# Minibinder variants against a histidine phosphatase family protein

Target, a histidine phosphatase family protein from Coriobacteriales (possibly one domain of it): MSEVLFMRHPETLGNTAHLFSGRRNVELSDRGALQCARAVRALVDWRPDRILTSPLVRCRSIAFGAALCLGIEPEVEERLVEIDFGALEGLTAAEGRERGLAFPWPVGPDGRSRPAPGAESFEHLMGRAADFLEDARGFGGRVACVTHGGMTRALLGAAYGMEVDRFWDMAIGNVSSQIFVGDGSSRLMVSAMGLTPEEVATRGRARTALEKEENQ

Starting minibinder, the first baseline: MKLSKKKRKFAEFLAKIASKYSGNDLESDLKFLKYMAKNKKEYLKFLKENLEGLTHEELLEVLKLFSKTVKKTSNAKILASYIAILFDIDFIED

Computed backbone of the complex, before any changes:
């Protein structure tokens, strides 16, 4: 039995400037710092047994804060890192077009994405998402994962067998969460999407209340 | 809003701890996290003794002084989040 929550990092200066951030460490915006505090509170109330995080600073900010409050050691999970945008990193979409680079990656007649130079293909991104979900079937308990918008799209795409050219239309908000559930005998399936930090916190407190009733 | 000398001293104390591990990289964040986890009991006692009874606005002023001193590192944000949780400070903004 596994319950796995995936939360996107807070707003960054790259988000406000509409830049392709990818593997770059970028600072949180002022609003992102406030979102970070809300996200930490949400995870504390949700009470995960484990916290996994992308290695990037914008994700570590939530995960390490929550881990400290809960008294658990966080786990850095490289498969949760954002898509590598390669030559697009640090550029706006307009700047990328000036250089002949497009995102989402074009998909050729063979059905394969054609990433910018040095970038990660959609197939590779979805492949590591699928690999992570397969391992997550066996985690047991409650696991919180802090990750990115691109990776979240790939996790959803992998879970539901989406074509690689379809999942980029999904809106994944900063500090929004999806909850995947499974009993270990079947693949993880989404039980909640687009949760705010406050909705995550409310769910956590409601479960804590039920656990107290069961132990009476 | 005017902070007492005690509250200013507390903000400076938090800044000293964070500055010890002020790198903006994974290794520095892990060292800071291990330090805080090892010293959690005494740290919580210090927070309670120095922040108990502050209004929401006063706590925000302490966090502002702390953040200004530490120059917006990931350690500063981790610590600010920790304080917010411990004293139920609401940073929610539309």
């Amino acid at each position: 039995m596994s319950e796995v929550l995936f939360m996107r990092h807070p707003e960054t200066l790259g988000n406000t400037a509409h830049l392709f951030s990818g593997r770059r460490n970028v600072e949180l915006s002022d609003r992102g710092a406030l979102q970070c505090a809300r996200a930490v509170r949400a995870l504390v109330d949700w009470r995960p047994d484990r916290i996994l995080t992308s290695p990037l600073v914008r994700c570590r900010s939530i995960a390490f804060g929550a881990a400290l409050c809960l008294g658990i050691e966080p786990e850095v999970e490289e498969r949760l890192v954002e898509i590598d945008f390669g030559a697009l990193e640090g550029l706006t979409a307009a700047e990328g077009r000036e250089r002949g680079l497009a995102f989402p990656w074009p998909v050729g007649p063979d059905g394969r994405s054609r990433p910018a130079p040095g970038a990660e293909s959609f197939e590779h991104l979805m492949g590591r998402a699928a690999d992570f979900l397969e391992d997550a079937r066996g985690f047991g308990g409650r696991v919180a994962c802090v990750t990115h918008g691109g990776m979240t799209r790939a996790l959803l795409g992998a879970a539901y067998g989406m074509e690689v050219d379809r999942f980029w239309d999904m809106a994944i908000g900063n500090v929004s969460s999806q909850i995947f559930v499974g009993d270990g005998s079947s693949r993880l399936m989404v039980s909640a999407m687009g949760l705010t930090p406050e909705e995550v916190a409310t769910r956590g407190r409601a479960r804590t209340a039920l656990e107290k009733e069961e132990n009476q | 809003m005017k902070l007492s000398k005690k509250k200013r001293k507390f903000a400076e104390f938090l800044a000293k701890i964070a500055s010890k591990y002020s790198g903006n990289d994974l290794e520095s964040d892990l060292k800071f996290l291990k330090y805080m986890a090892k010293n959690k009991k005494e740290y919580l006692k210090f927070l309670k003794e120095n922040l108990e009874g502050l209004t929401h606005e006063e706590l925000l002023e302490v966090l502002k002084l702390f953040s200004k001193t530490v120059k917006k590192t990931s350690n500063a944000k981790i610590l600010a989040s920790y304080i917010a949780i411990l004293f139920d400070i609401d940073f929610i903004e539309d």

Every structure and every outcome below comes from a structure prediction model; no binding was measured in an assay.

## Asp29 to Ser with Ala37 to Arg

Log: mut=Asp29 to Ser + Ala37 to Arg vs ref=baseline -> predicted much worse. The baseline was kept. Both residues sit on the binder's helix 2. Asp29 had formed a salt bridge with the target's Arg60 and packed on its Phe64, while Ala37 only grazed Leu68. The model found no dependable pose for the variant, so its new contacts can't be read. Serine carries no charge to pair with Arg60, which may explain part of the drop, but the two changes were not separated.

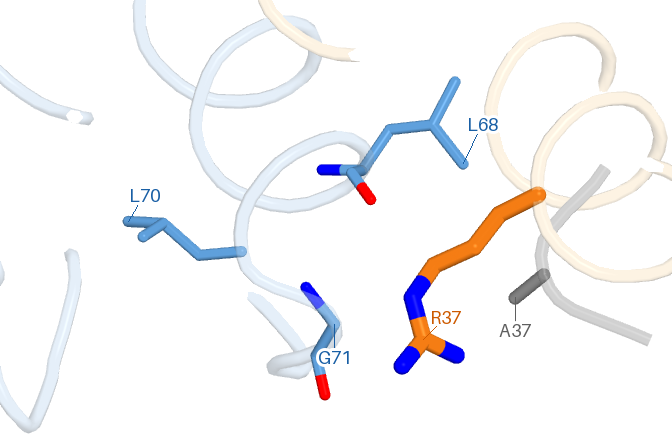
Ala37 to Arg on the binder, laid onto the earlier design's pose, with the old side chain gray, the new one orange and the target's Leu68, Leu70 and Gly71 blue. Dashes in these pictures mark polar contacts in a single prediction; the description keeps to bonds found in a majority of the models.

## Met36 to Trp with Tyr82 to Val

Per the model, Met36 to Trp with Tyr82 to Val probably lowers affinity for the target. The baseline stayed in place. Met36, on helix 2, had packed on the target's Leu68; Tyr82, on helix 4, had covered Leu68 and Cys69. Both changes therefore fell on the same greasy patch, one adding bulk and the other removing it. The variant's pose was too uncertain to show what replaced those contacts. A poorer fit around Leu68 is a plausible inference, with neither change singled out.

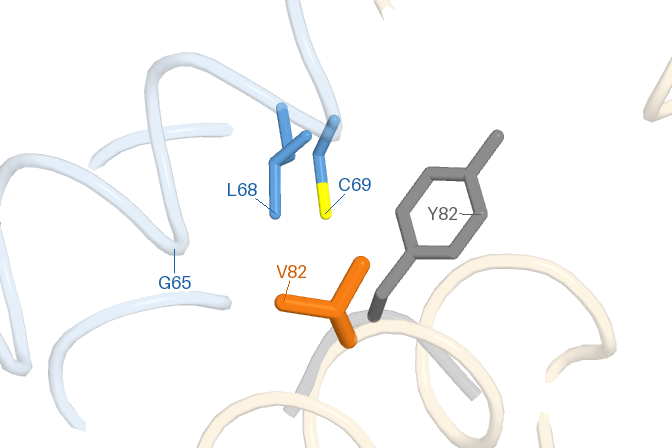
Tyr82 to Val on the binder, near the target's Gly65, Leu68 and Cys69.

## Asp29 to Gly with Phe91 to Leu

In the model, Asp29 to Gly with Phe91 to Leu renders the binder far less sticky toward the target. The baseline did not change. Asp29 again stood to lose its salt bridge with the target's Arg60 and its packing on Phe64, since glycine has no side chain to supply either. Phe91, in the loop near the binder's C-terminus, had rested on the target's Leu34 and Ala37. No trustworthy pose emerged. The missing charge at position 29 is a likely contributor, though the Phe91 change came with it.

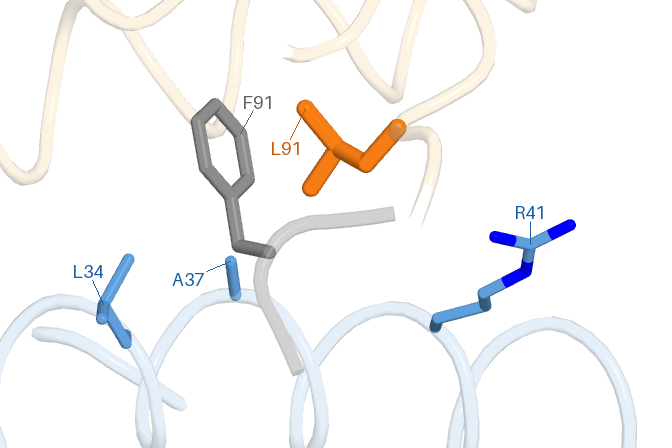
Phe91 to Leu on the binder, laid onto the earlier design's pose, near the target's Leu34, Ala37 and Arg41.

## Phe13 to Leu, Asp29 to Thr, Ser74 to Val and Asp90 to Lys

Log: mut=Phe13 to Leu + Asp29 to Thr + Ser74 to Val + Asp90 to Lys vs ref=baseline -> predicted much worse. The baseline carried on unchanged. Phe13, on helix 1, had no lasting contact with the target. Asp29 held the target's Arg60. Ser74, on helix 4, lay at the edge of Val57 and Ser61, and Asp90, in a loop, lay close to Arg41. The model could not place the variant with confidence. Threonine cannot replace aspartate's charge opposite Arg60, and Lys90 would bring positive charge near Arg41; either could have hurt.

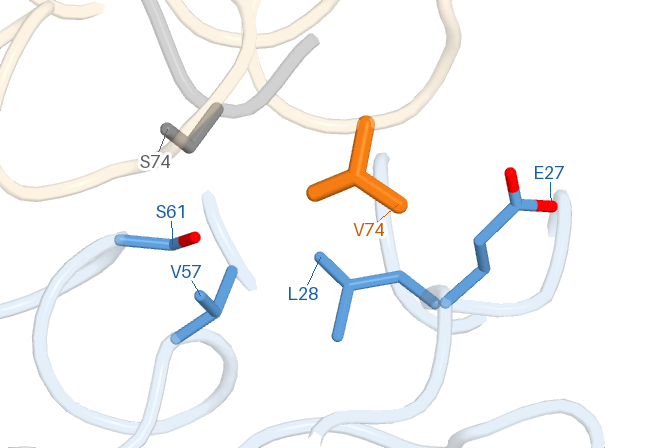
Ser74 to Val on the binder, laid onto the earlier design's pose, near the target's Glu27, Leu28, Val57 and Ser61.

## Leu33 to Lys, Tyr82 to Arg, Ile89 to Val and Glu93 to Thr

Per the model, Leu33 to Lys, Tyr82 to Arg, Ile89 to Val and Glu93 to Thr together probably lower affinity for the target by a large margin. The baseline was retained. Leu33, on helix 2, had packed on the target's Phe64, Leu68 and Pro74, and Tyr82, on helix 4, on Leu68 and Cys69. In the C-terminal loop, Ile89 came near Arg41 and Glu93 lay against Leu34. No reliable pose was available afterward. Two positive charges facing a mostly nonpolar surface offer a reasonable, unisolated explanation.

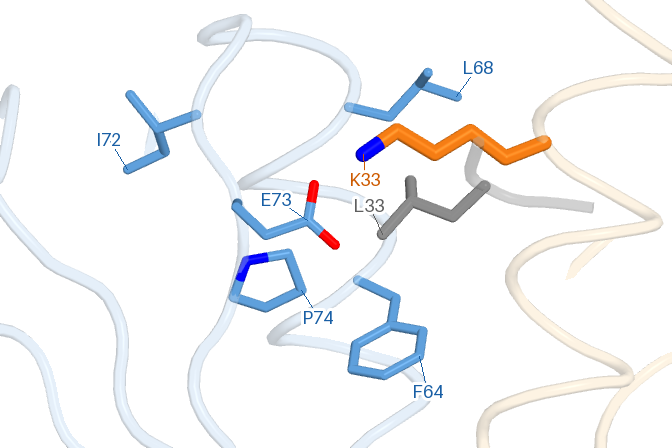
Leu33 to Lys on the binder, near the target's Phe64, Leu68, Ile72, Glu73 and Pro74.

## Leu26 to Val, Ala37 to Leu, Tyr82 to Phe and Ile89 to Leu

In the model, Leu26 to Val, Ala37 to Leu, Tyr82 to Phe and Ile89 to Leu render the binder less sticky toward the target. The baseline remained. On helix 2, Val26 kept the target's Arg60 and Val76 and reached Pro55, but lost Phe64; Leu37 gained packing on Leu68, Gly71 and Glu73. Phe82, on helix 4, kept Leu68 and Cys69. Leu89, in the loop, lost its slight contact with Arg41. Elsewhere, the binder's Phe91 let go of Ala37 and Glu93 of Leu34. The shorter Val26 may fill less space beside Phe64, but the combination hides its share.

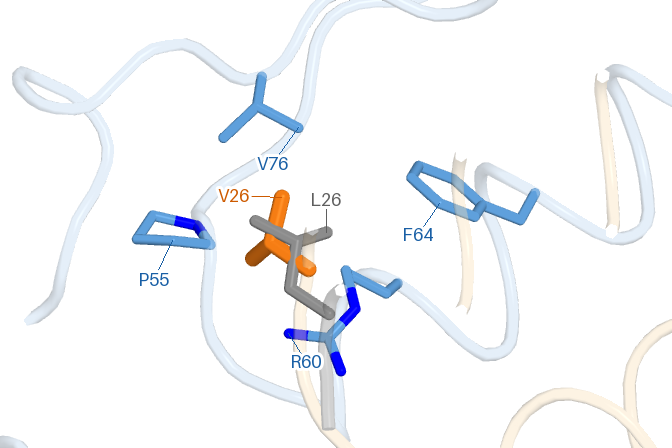
Leu26 to Val on the binder, near the target's Pro55, Arg60, Phe64 and Val76.

## Ile85 to Asp with Asp88 to Asn

Log: mut=Ile85 to Asp + Asp88 to Asn vs ref=baseline -> predicted much worse. The baseline was not replaced. Ile85, on helix 4, had packed on the target's Val40, Arg41, Val44 and Cys69. Asp88, in the loop just after it, had formed a salt bridge with Arg41. The variant gave no firm pose. An inferred cause is the charge placed at position 85, facing a largely nonpolar patch, while neutral Asn88 could no longer pair with Arg41 as an ion.

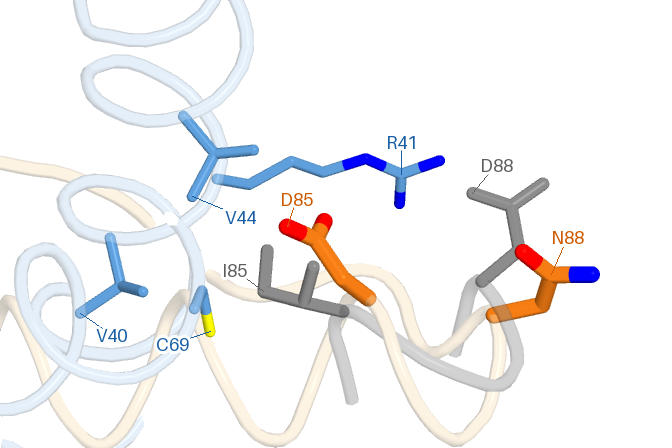
Ile85 to Asp and Asp88 to Asn on the binder, laid onto the earlier design's pose, near the target's Val40, Arg41, Val44 and Cys69.

## Ser74 to Leu with Lys77 to Tyr

Per the model, Ser74 to Leu with Lys77 to Tyr probably boosts affinity for the target. This variant became the new baseline. Both residues are on helix 4. Ser74 had only brushed the target's Val57 and Ser61, whereas Leu74 packed on Arg60 and Ser61. Lys77 had lain on Leu28; Tyr77 kept that contact and added Ala33 and Ser61. The binder's Lys72 also gained packing on Glu27. Larger, less polar side chains probably covered more of this surface, though the pair was tested only together.

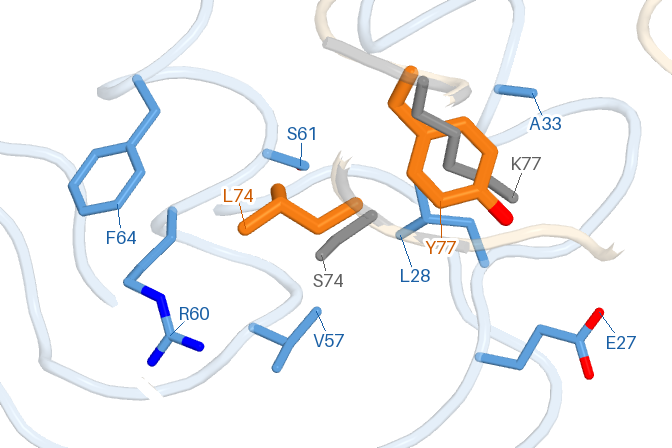
Ser74 to Leu and Lys77 to Tyr on the binder, near the target's Glu27, Leu28, Ala33, Val57, Arg60, Ser61 and Phe64.

## Ser67 to Phe with Ile92 to Pro

In the model, Ser67 to Phe with Ile92 to Pro renders the binder stickier toward the target. It was carried forward as the baseline. Ser67, on helix 3, had touched nothing on the target for long; Phe67 packed on Ala33. Residue 92, in the C-terminal loop, had no steady contact before or after. Nearby, the binder's Phe91 and Glu93 both gained packing on Arg38, and Glu93 formed a salt bridge with it. The new nonpolar contact at Phe67 may have helped, but Pro92's part is unresolved.

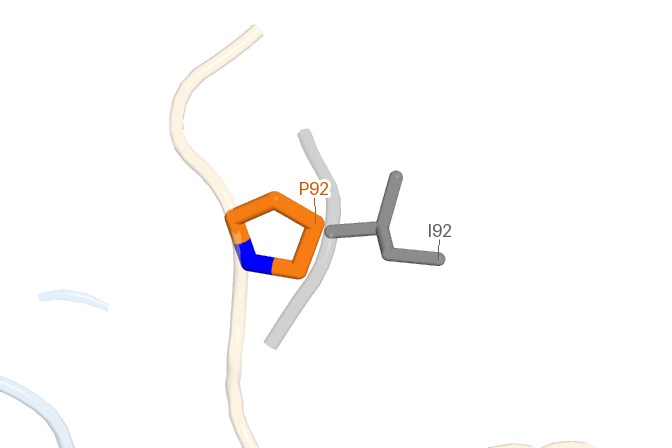
Ile92 to Pro on the binder, with no target residue close enough to be drawn.

## Leu74 to Phe with Tyr77 to Trp

Log: mut=Leu74 to Phe + Tyr77 to Trp vs ref=baseline -> predicted much worse. The baseline held. On helix 4, Leu74 had packed on the target's Val57, Arg60 and Ser61; Phe74 kept the first two and exchanged Ser61 for Phe64. Trp77 touched the same Leu28, Ala33 and Ser61 as Tyr77. The binder's Ile89 lost a backbone hydrogen bond to Arg41. These modest differences do not account for so large a predicted drop.

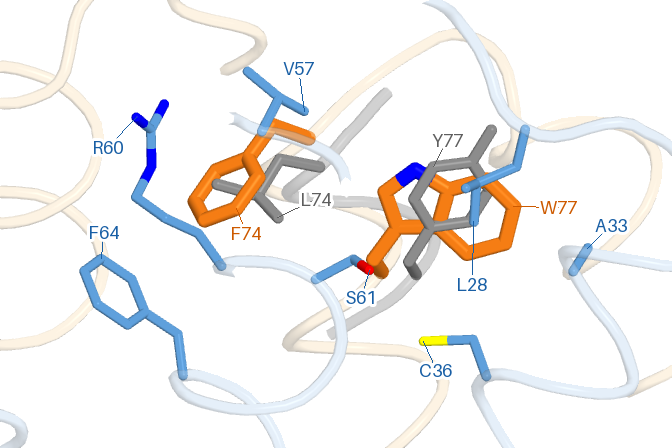
Leu74 to Phe and Tyr77 to Trp on the binder, near the target's Leu28, Ala33, Cys36, Val57, Arg60, Ser61 and Phe64.

## Lys34 to Glu with Met36 to Gln

Per the model, Lys34 to Glu with Met36 to Gln probably lowers affinity for the target substantially. The baseline was unchanged. Both positions are on helix 2. Lys34 had lightly touched the target's Glu73, a contact Glu34 lost. Gln36 still packed on Leu68, as Met36 had. Farther off, the binder's Leu74 lost Val57 and Glu93 lost its packing on Arg38. Swapping a positive for a negative charge near Glu73 is unfavorable in principle, but the pairing leaves its weight unknown.

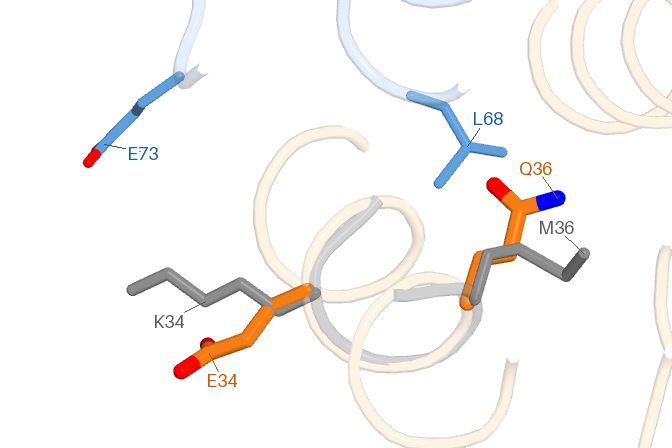
Met36 to Gln and Lys34 to Glu on the binder, near the target's Leu68 and Glu73.

## Leu44 to Lys, Lys72 to Met, Ile85 to Val and Asp90 to Glu

In the model, Leu44 to Lys, Lys72 to Met, Ile85 to Val and Asp90 to Glu render the binder no more or less sticky toward the target. The baseline was kept. Lys44, on helix 2, lost packing on the target's Glu214. In the loops, Met72 gave up a salt bridge with Asp30, and Glu90 gave up one with Arg41. On helix 4, Val85 kept Arg41 and Cys69 and added Val44, while the binder's Lys40 gained a hydrogen bond to the backbone of Cys69. The gains may have offset the losses.

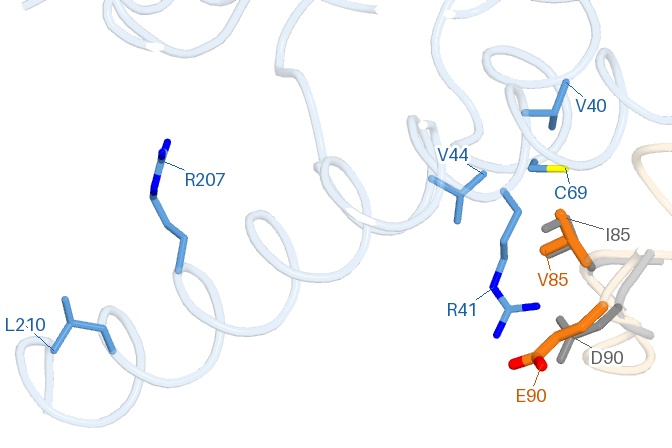
Ile85 to Val and Asp90 to Glu on the binder, near the target's Val40, Arg41, Val44, Cys69, Arg207 and Leu210.

## Leu30 to Tyr with Phe91 to His

Log: mut=Leu30 to Tyr + Phe91 to His vs ref=baseline -> predicted equivalent. The baseline stayed. On helix 2, Leu30 had packed on the target's Phe64; Tyr30 kept it, added Pro74 and Val76, and formed a hydrogen bond to the backbone of Pro74. In the loop, His91 kept Leu34 and Ala37 but lost Arg38. The binder's Ile85 gained Val40, while Leu26 lost Phe64 and Tyr77 lost Ala33. Tyrosine's added reach was probably balanced by contacts lost elsewhere.

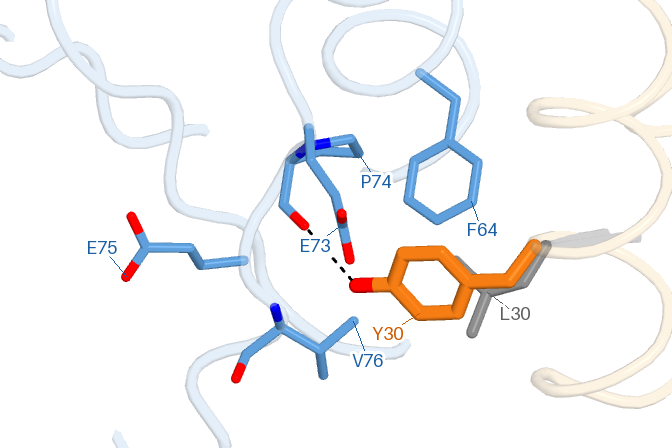
Leu30 to Tyr on the binder, near the target's Phe64, Glu73, Pro74, Glu75 and Val76.

## Ser81 to Ala with Tyr82 to Asp

Per the model, Ser81 to Ala with Tyr82 to Asp probably lowers affinity for the target by a wide margin. The baseline survived. On helix 4, Ala81 kept the target's Val40 and added Ala37. Asp82 lost Tyr82's packing on Leu68 and only skimmed Cys69. The binder's Ile85 exchanged Cys69 for Val40, Leu74 lost Val57, and Glu93 lost its packing on Arg38. A charged side chain suits the nonpolar surface near Leu68 poorly, a likely but unisolated reason.

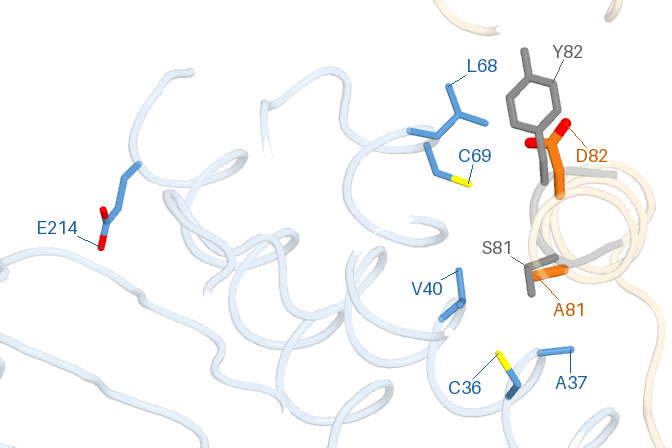
Ser81 to Ala and Tyr82 to Asp on the binder, near the target's Cys36, Ala37, Val40, Leu68, Cys69 and Glu214.

## Leu30 to Arg, Met36 to Ile, Ile85 to Val and Phe91 to Ile

In the model, Leu30 to Arg, Met36 to Ile, Ile85 to Val and Phe91 to Ile render the binder stickier toward the target. This variant became the baseline. On helix 2, Arg30 exchanged packing on the target's Phe64 for a salt bridge with Glu73 and a hydrogen bond to the backbone of Pro74; Ile36 stayed on Leu68. Val85, on helix 4, added Val44, and Ile91, in the loop, kept Leu34, Ala37 and Arg38. Salt bridges from the binder's Asp90 to Arg41 and Glu93 to Arg38 disappeared. Opposite charges at Arg30 and Glu73 may have helped outweigh them.

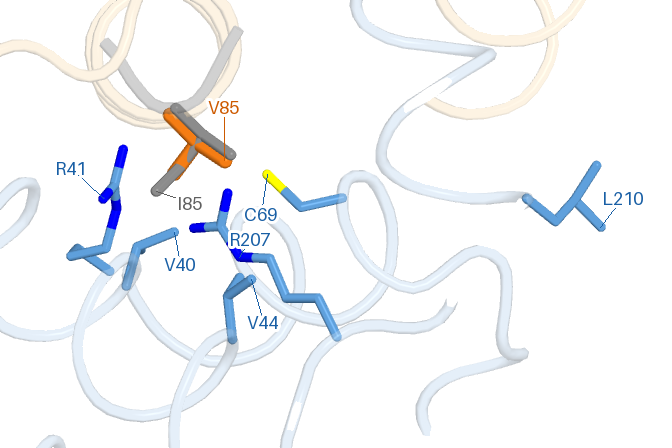
Ile85 to Val on the binder, near the target's Val40, Arg41, Val44, Cys69, Arg207 and Leu210.

## Ala37 to Arg with Lys64 to Val

Log: mut=Ala37 to Arg + Lys64 to Val vs ref=baseline -> predicted equivalent. The baseline stood. On helix 2, Arg37 formed a salt bridge with the target's Glu73 and a hydrogen bond to the backbone of Ile72, where Ala37 had scarcely met Leu68. Val64, on helix 3, lost a faint contact with Leu34. The binder's Pro92 gained a backbone hydrogen bond to Arg38, and Glu93 moved away from the like-charged Glu198. Arg30 already paired with Glu73, so a second arginine there may have added little.

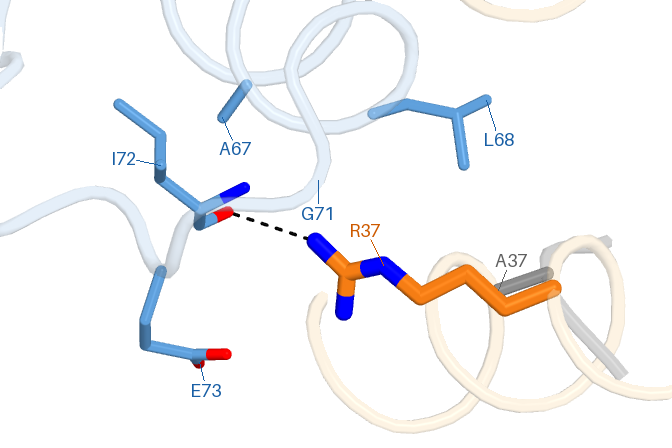
Ala37 to Arg on the binder, near the target's Ala67, Leu68, Gly71, Ile72 and Glu73.

## Lys48 to Asn, Ala84 to Met, Asp88 to Thr and Ile91 to Glu

Per the model, Lys48 to Asn, Ala84 to Met, Asp88 to Thr and Ile91 to Glu together probably lower affinity for the target. The baseline was not displaced. Position 48, on helix 2, had no steady contact either way. On helix 4, Met84 packed on the target's Ala37, but Ala84's backbone hydrogen bond to Arg41 was gone. In the loop, Thr88 packed on Arg41 without Asp88's salt bridge, and Glu91 lost Leu34, Ala37 and Arg38. Losing nonpolar cover at position 91 is one plausible cause among several.

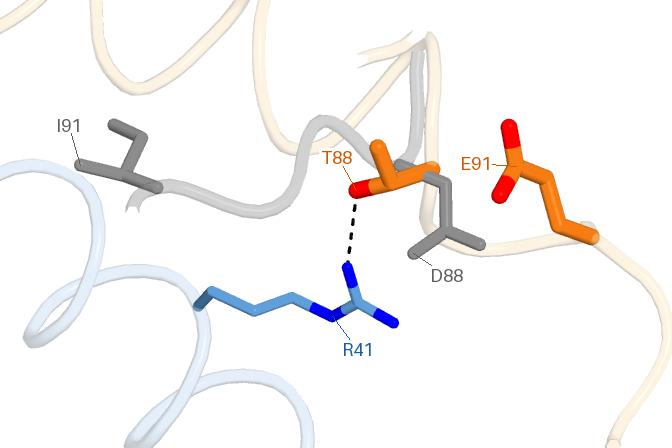
Ile91 to Glu and Asp88 to Thr on the binder, with the old binder laid onto the new pose, near the target's Arg41.

## The best design

The best design was the baseline set by the variant with Arg30, Ile36, Val85 and Ile91, which also carried Leu74, Tyr77, Phe67 and Pro92. It was predicted to bind far better than the start, with a confident modelled interface.

Best design: MKLSKKKRKFAEFLAKIASKYSGNDLESDRKFLKYIAKNKKEYLKFLKENLEGLTHEELLEVLKLFFKTVKKTLNAYILASYIAVLFDIDIPED

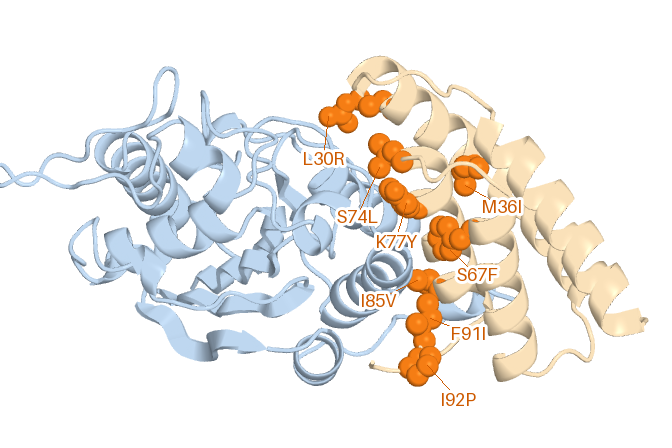
The whole final complex, with the target pale blue, the binder pale orange and the side chains that differ from the start shown as orange spheres.

## What this target wants from a binder

The predictions favor a nonpolar core flanked by well-placed charges. On helix 2, Leu26 and Leu33 cover the target's Phe64 and neighbors, and Ile36 meets Leu68. On helix 4, Leu74 and Tyr77 cover the area around Ser61 and Leu28, Tyr82 meets Leu68, and Val85 lies along Arg41, Val44 and Cys69. Phe67 and Ile91 extend the nonpolar cover.

Around that core, Asp29 faces Arg60, Arg30 faces Glu73, and Asp88 faces Arg41. All three replacements of Asp29 accompanied large predicted losses, and both replacements of Asp88 accompanied losses, always alongside other changes.

The predictions advise against charge at positions 33, 82 and 85, and against assuming that larger rings at 74 and 77 will help. Every replacement of Tyr82 coincided with a loss, even phenylalanine, but none was tested alone. Position 30 tolerated tyrosine and did well with arginine, again in company. Extra contacts alone were no guarantee: Arg37 gained a salt bridge without a predicted benefit.